Q: The target is the transcription regulator PadR N-terminal domain-containing protein from Bacillota.

Target sequence: MRDNTKSGALTEVTFYILLSLYTPRHGYAVMQFIEDKTKGQLLLGAGTLYGALTSLEKKGWITPYGDLEKRKKEYCITPQGKEIAEKELARLHELVNIADTIIGGAYE

Starting binder: SEEEFERLRREFRRRFERAAREFRRDGIELVNDPDELLEQMEAEMRAAARQGRGNREELEFILDMFIDVLTDDQ

This is the structural model for those sequences.
């Protein structure tokens, strides 16, 4: 999975993964979160998830989360990752406002 | 390679089956059907290989994820 941040936009997959990790989750739970929230419209394969999680961890947007007892490897969003997610939300709000103005035409 | 992928697939199949047996032997309840999970795991591994990926590290991630699901209802 590749994210292009030159425009400040995240891929839809990246955004969903960041959102899912506001709560610590292991990889399978991330896949299920996305399938549920998108009502099956976005089905993320395990290999694609691996690549995305690896990339996000390298960027510092998520971090491994866990205790001293070895269990399932979980991840959690970092403060830097939250900042990125908040910027993406703001971008989408602006985009929706523009679209509403043009498509709706009845803004008062 | 295809030969390398098939060797890893067989190795990981055996490791998954061993994990399921060890959970049961140790009295740990399996939450999900191991046969269905194994089928899904192998499908994910094949999908990764078809995309020109599926190196050992990625396949290890997939294996570990499905082993976790054997005992986790999340």
């Amino acid at each position: 999975m590749r994210d292009n941040t030159k425009s400040g936009a995240l891929t839809e997959v990246t955004f969903y993964i960041l959102l899912s990790l506001y709560t610590p989750r292991h990889g399978y739970a991330v896949m299920q979160f996305i399938e549920d929230k998108t009502k099956g419209q976005l089905l993320l394969g395990a290999g694609t998830l691996y690549g995305a999680l690896t990339s996000l961890e390298k960027k510092g947007w998520i971090t491994p989360y866990g205790d001293l007892e070895k269990r399932k490897k979980e991840y959690c969003i970092t403060p830097q990752g939250k900042e990125i997610a908040e910027k993406e939300l703001a971008r989408l709000h602006e985009l929706v406002n523009i679209a509403d103005t043009i498509i709706g035409g009845a803004y008062e | 390679s295809e030969e390398e992928f098939e060797r890893l697939r067989r190795e990981f199949r055996r490791r998954f089956e061993r994990a399921a047996r060890e959970f049961r032997r140790d009295g740990i309840e399996l939450v999900n059907d191991p046969d269905e999970l194994l089928e899904q795991m192998e499908a994910e591994m094949r999908a990764a290989a078809r995309q020109g990926r599926g190196n050992r590290e990625e396949l290890e991630f997939i294996l570990d994820m499905f082993i976790d699901v054997l005992t986790d209802d999340q």

A: Every structure and outcome here reflects a computational prediction of the interface, not a laboratory measurement.

Q: What happens on changing the binder's arginine 53 to alanine and aspartate 72 to glycine?

A: Predicted affinity is about the same, so the starting design remains the current lead. Both changes remove charged side chains from loops, and the model cannot place the binder reliably with or without them.

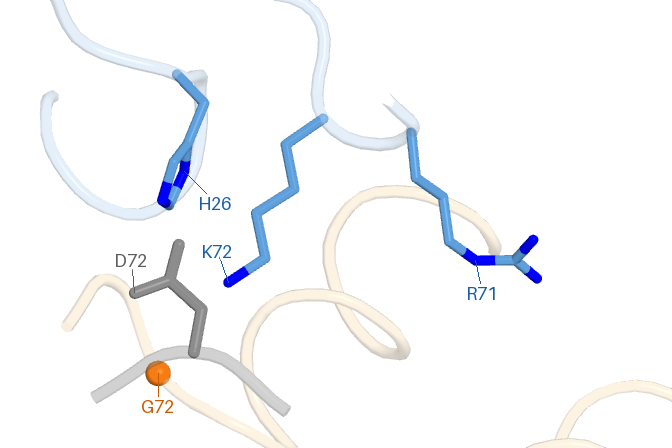
Aspartate 72 to glycine, with the old side chain gray, the new residue orange, and target residues His26, Arg71 and Lys72 blue. Dashes in these pictures mark polar contacts in a single prediction; the text goes by what most predictions agree on, which may be fewer bonds.

Q: How about phenylalanine 61 to glutamate with aspartate 72 to glutamate?

A: This variant is expected to be a weaker binder. It swaps an aromatic ring in helix 3 for a charge and lengthens an acidic loop residue. Losing hydrophobic surface may matter, but there are no dependable contacts to check.

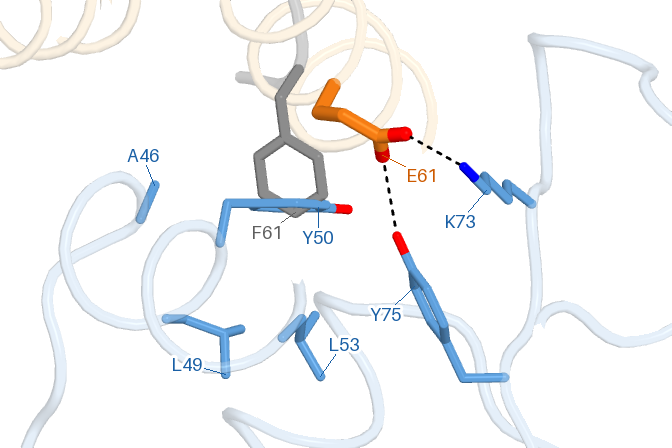
Phenylalanine 61 to glutamate, with target residues including Leu49, Tyr50 and Leu53.

Q: And glutamate 44 to alanine, phenylalanine 61 to alanine and aspartate 68 to glutamate?

A: The calculation disfavors them. Side chains are cut back in helices 2 and 3, while position 68 stays acidic. With no settled binding position, the cause is unclear.

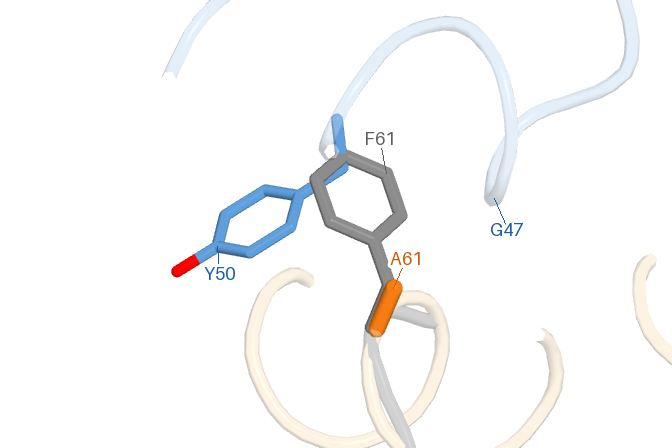
Phenylalanine 61 to alanine, with the old binder overlaid on the new pose and target Gly47 and Tyr50 drawn.

Q: What about glutamate 44 to aspartate, methionine 65 to arginine and valine 69 to arginine?

A: Predicted affinity is lower. The acid in helix 2 shortens, and two hydrophobic residues in helix 3 become long and positively charged. Such charges are costly to bury, though the placement is too uncertain to show burial.

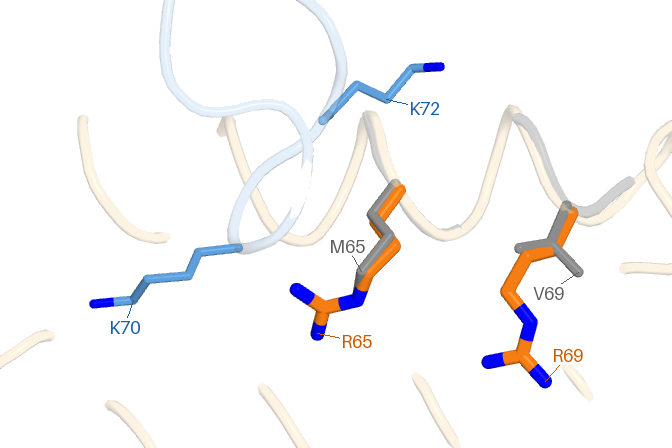
Methionine 65 and valine 69 to arginine, overlaid on the new pose with target Lys70 and Lys72.

Q: Glutamate 44 to threonine and glutamate 58 to lysine?

A: By the model, this variant is less likely to bind. Helix 2 loses a negative charge and helix 3 has one reversed, but no reliable interface emerges to explain the result.

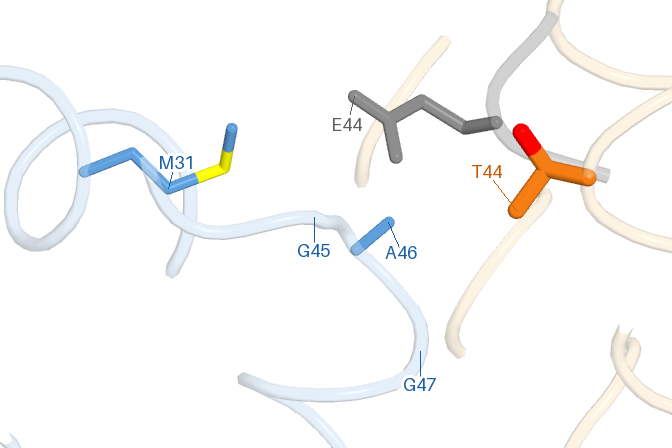
Glutamate 44 to threonine, with target Met31, Gly45, Ala46 and Gly47.

Q: What do glutamate 44 to glutamine and phenylalanine 61 to glutamate do?

A: They are predicted to diminish binding. The docking remains unresolved, though the repeated losses when binder Phe61 is replaced hint that its ring is useful.

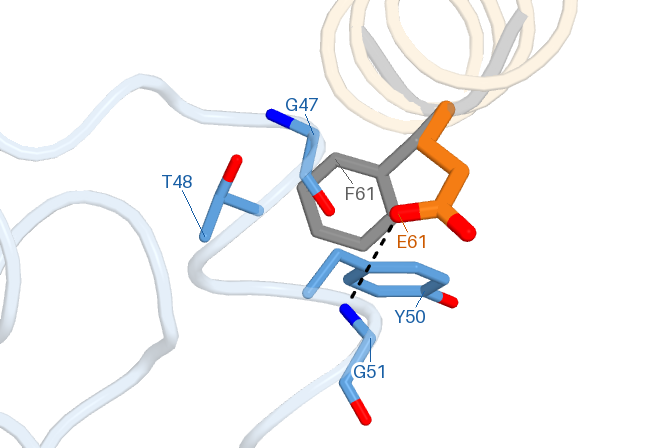
Phenylalanine 61 to glutamate, overlaid on the new pose with target Gly47, Thr48, Tyr50 and Gly51.

Q: And arginine 53 to tyrosine with glutamate 57 to tryptophan?

A: That pair is disfavored too, leaving the starting design as the current lead. Aromatic rings replace charges in the loop and helix 3, yet the added nonpolar surface produces no well-defined complex.

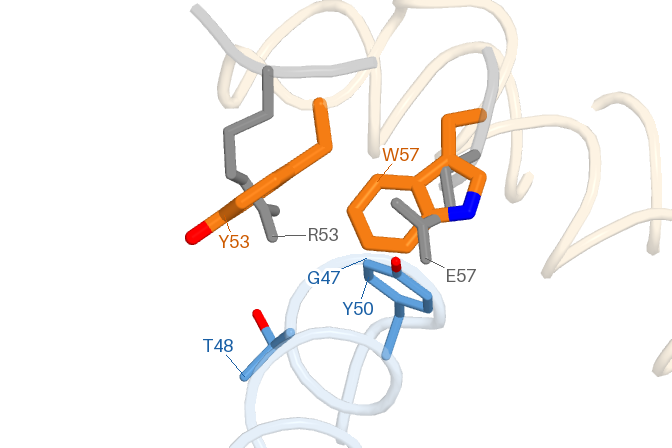
Arginine 53 to tyrosine and glutamate 57 to tryptophan, with target Gly47, Thr48 and Tyr50.

Q: How about aspartate 68 to tyrosine and valine 69 to alanine?

A: These are predicted to boost binding, and the variant becomes the current lead. The binder now takes a definite position, with helix 3 against the target. Its Tyr68 rests against target His26 and Tyr28, and its Ala69 also meets Tyr28. Plausibly the new ring offers those aromatic residues a broad surface while alanine leaves them room, but the two contributions cannot be separated.

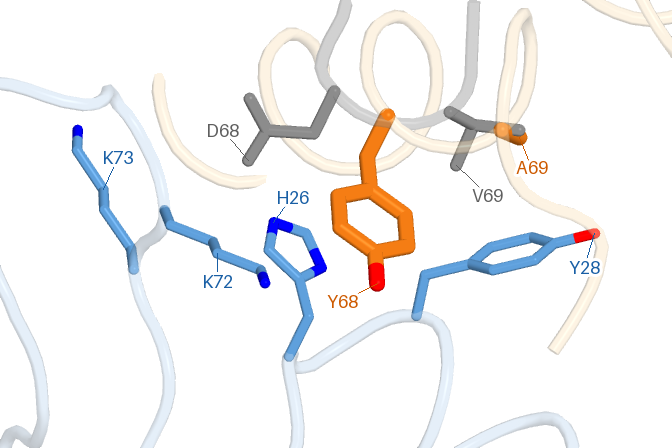
Aspartate 68 to tyrosine and valine 69 to alanine, with target His26, Tyr28, Lys72 and Lys73.

Q: From that lead, what about tyrosine 68 to leucine, alanine 69 to phenylalanine and aspartate 72 to tyrosine?

A: Predicted affinity is much lower, and the defined placement is lost. In the current lead all three positions touch target Tyr28, the loop residue Asp72 only lightly. Removing one ring and adding two nearby may spoil the fit around it.

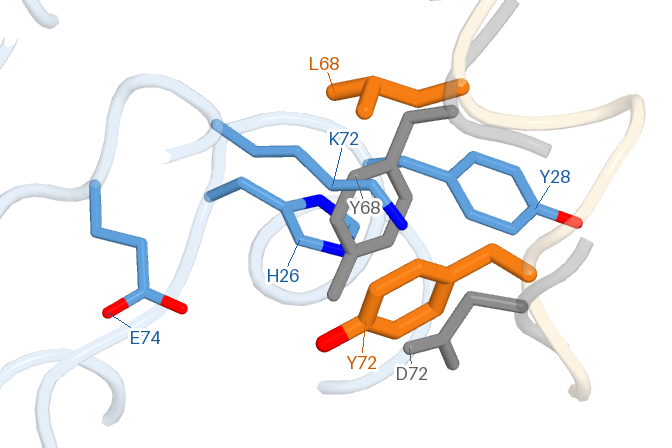
Tyrosine 68 to leucine and aspartate 72 to tyrosine, with target His26, Tyr28, Lys72 and Glu74.

Q: Glutamate 44 to glutamine, glutamate 57 to arginine and phenylalanine 61 to glutamate?

A: This is expected to be a far weaker binder. In the current lead, Glu44 hydrogen-bonds to the backbone of target Ala46, Glu57 hydrogen-bonds to target Tyr50, and Phe61 lies against target Leu49, Tyr50 and Leu53. The variant has no trustworthy docking. A charge would suit that hydrophobic patch poorly, and disturbing the hydrogen bonds may add to the cost.

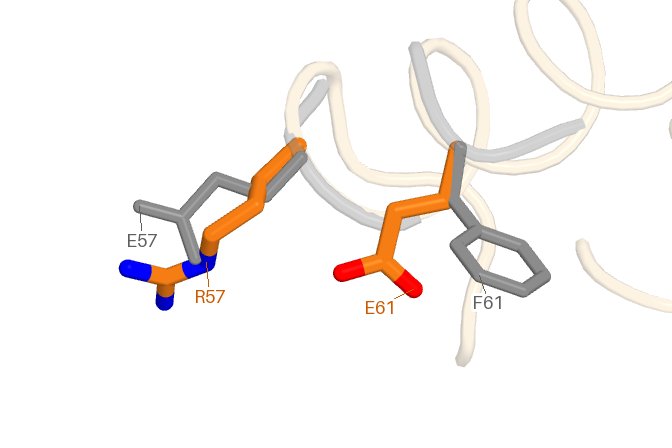
Phenylalanine 61 to glutamate and glutamate 57 to arginine, overlaid on the new pose with no target residue near enough to draw.

Q: What about glutamate 58 to valine, phenylalanine 61 to asparagine and alanine 69 to tyrosine?

A: The calculation strongly disfavors them and no longer settles on an arrangement. Binder Glu58 and Phe61 both contact target Tyr50 in the current lead. Small, polar asparagine probably cannot cover the patch as phenylalanine does, and tyrosine at 69 may crowd target Tyr28.

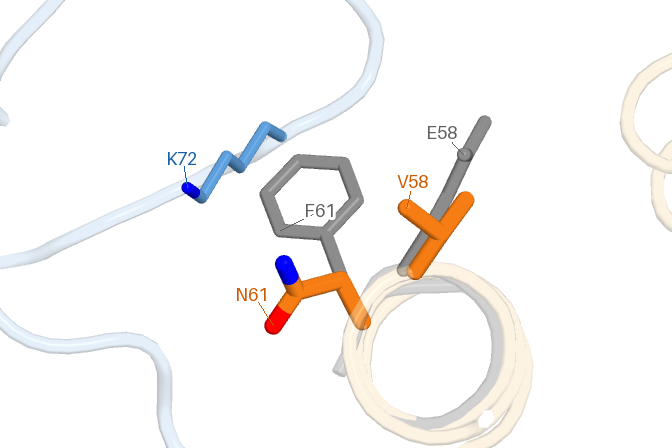
Phenylalanine 61 to asparagine and glutamate 58 to valine, overlaid on the new pose with target Lys72.

Q: And alanine 69 to isoleucine with glutamine 74 to methionine?

A: The variant is much less likely to bind, by the model, and its position becomes uncertain. Gln74, at the binder's end, has no consistent target contact in the current lead, whereas Ala69 sits against target Tyr28. Suspicion therefore falls on the bulkier, branched isoleucine, although that change is not isolated.

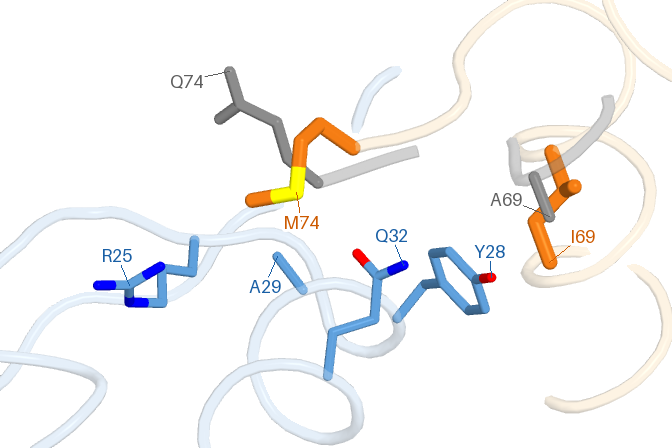
Glutamine 74 to methionine and alanine 69 to isoleucine, with target Arg25, Tyr28, Ala29 and Gln32.

Q: Methionine 65 to aspartate and tyrosine 68 to histidine?

A: Together they are predicted to diminish binding sharply, leaving no clear interface. Binder Met65 lies against target Tyr28, Met31 and Ala46, a largely nonpolar setting where aspartate would likely shed water with little in return. Histidine also offers target His26 and Tyr28 a smaller ring than tyrosine does.

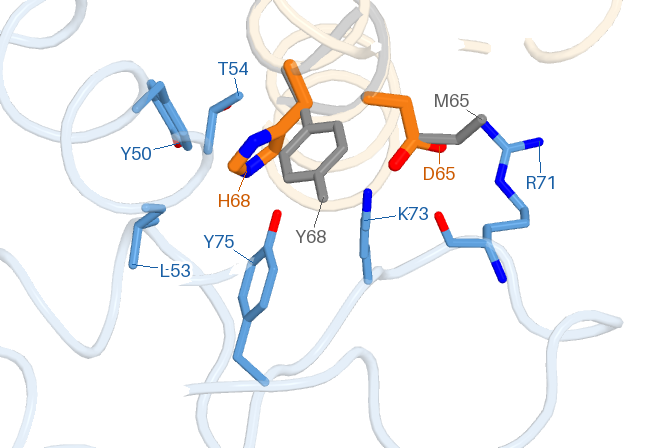
Tyrosine 68 to histidine and methionine 65 to aspartate, overlaid on the new pose with target residues including Tyr50, Leu53 and Tyr75.

Q: What about methionine 65 to phenylalanine and phenylalanine 66 to tyrosine?

A: Predicted affinity is much higher, and both changes enter the current lead. Phe65 keeps methionine's contacts with target Tyr28, Met31 and Ala46 and also reaches Gly27 and Leu49. Binder position 66, previously without a lasting contact, now grazes target Ala46. Elsewhere, binder Phe61 gains contact with Ala46, and binder Asp72 hydrogen-bonds to target Gln32. Fuller filling of the hydrophobic site by Phe65 seems the likeliest reason, but Tyr66 may contribute.

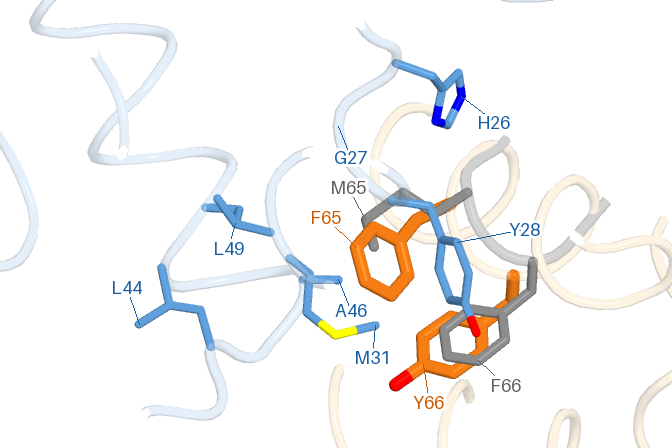
Methionine 65 to phenylalanine and phenylalanine 66 to tyrosine, with target residues including Gly27, Tyr28, Met31, Ala46 and Leu49.

Q: And phenylalanine 61 to alanine, phenylalanine 65 to tyrosine and tyrosine 68 to arginine?

A: A far weaker binder is expected, with no reliable placement. Alanine removes the ring covering target Ala46, Leu49, Tyr50 and Leu53. Tyrosine adds a hydroxyl at the nonpolar site around target Met31. Arginine puts a positive charge where binder Tyr68 now meets target Lys72 as well as His26 and Tyr28. Any of these could hurt.

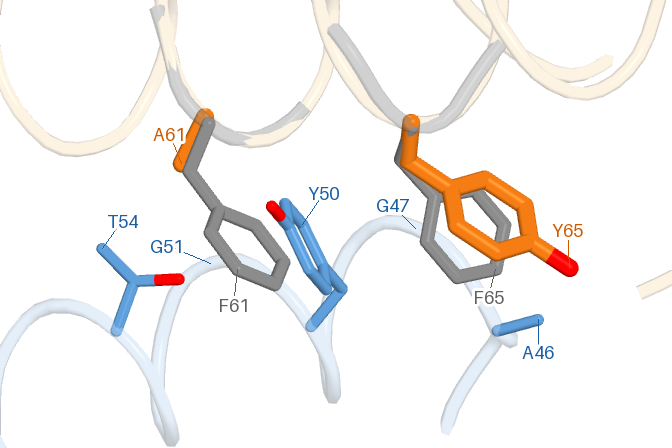
Phenylalanine 65 to tyrosine and phenylalanine 61 to alanine, overlaid on the new pose with target residues including Ala46, Gly47 and Tyr50.

Q: How about phenylalanine 23 to arginine, glutamate 57 to aspartate and aspartate 72 to alanine?

A: The calculation favors this variant, which becomes the current lead. Position 23, in helix 1, makes no persistent target contact before or after. Asp57 still touches target Tyr50 but loses the hydrogen bond. Ala72 gives up the bond to target Gln32 and only brushes that residue and Tyr28. The contacts do not explain the gain, but they suggest neither bond is essential.

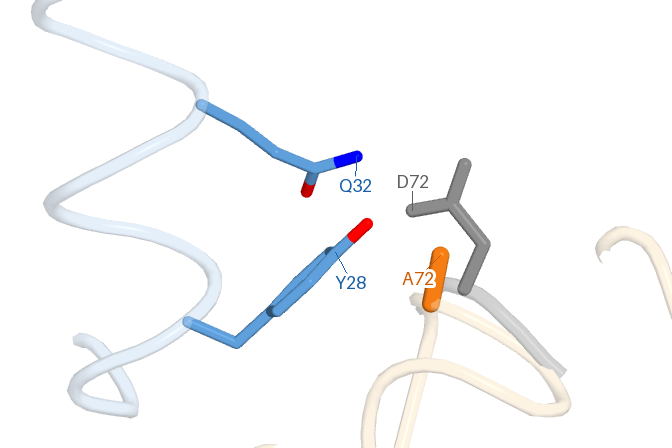
Aspartate 72 to alanine, with target Tyr28 and Gln32.

Q: Aspartate 64 to tyrosine, phenylalanine 65 to aspartate and tyrosine 68 to tryptophan?

A: Predicted affinity is far lower, so the current lead stands. The variant, which the model cannot dock with confidence, replaces an acid that hydrogen-bonds to target His26, puts a charge at the hydrophobic center, and enlarges the ring beside target His26, Tyr28 and Lys72. Aspartate at 65 is a likely culprit, though again it comes with other changes.

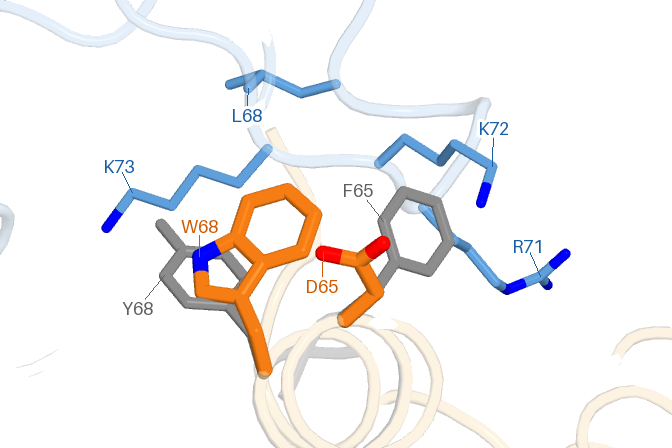
Phenylalanine 65 to aspartate and tyrosine 68 to tryptophan, overlaid on the new pose with target Leu68, Arg71, Lys72 and Lys73.

Q: Which design comes out best overall?

A: The current lead, which has a confidently modelled interface and is expected to be a much stronger binder than the start. It carries forward Arg23, Asp57, Phe65, Tyr66, Tyr68, Ala69 and Ala72.

Final binder: SEEEFERLRREFRRRFERAARERRRDGIELVNDPDELLEQMEAEMRAAARQGRGNRDELEFILDFYIYALTADQ

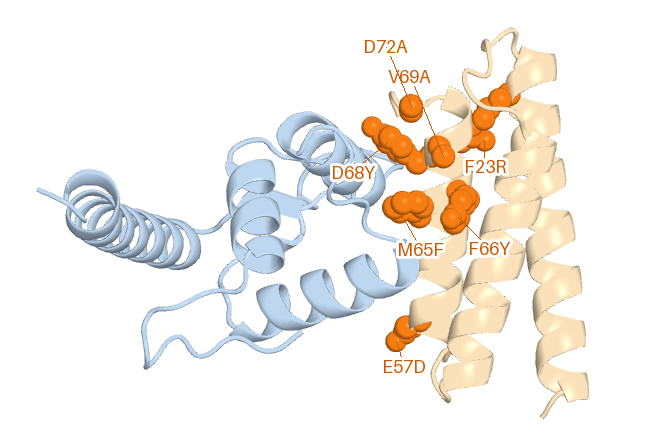
The whole final complex, with the target pale blue, the binder pale orange and side chains that differ from the start as orange spheres.

Q: What does this target want from a binder?

A: The predictions favor a row of aromatic side chains along one face of helix 3. Phe61 covers target Ala46, Leu49, Tyr50 and Leu53. Phe65 fits among target Gly27, Tyr28, Met31, Ala46 and Leu49. Tyr68 meets target His26, Tyr28 and Lys72, with a small Ala69 next to it against Tyr28.

Acidic binder residues border that core. Glu44 in helix 2 hydrogen-bonds to the backbone of target Ala46 and Gly47, Asp64 hydrogen-bonds to target His26, and Asp57 and Glu58 rest against target Tyr50.

The calculation disfavors variants with small or polar residues at 61, a charge or tyrosine at 65, leucine, histidine, arginine or tryptophan at 68, bulk at 69, or a replacement for Glu44. Because the changes always come in groups, these position-by-position preferences are inferences. Overall, the predictions favor phenylalanines on the hydrophobic patch, a tyrosine and an alanine beside target Tyr28, and charges kept to the rim.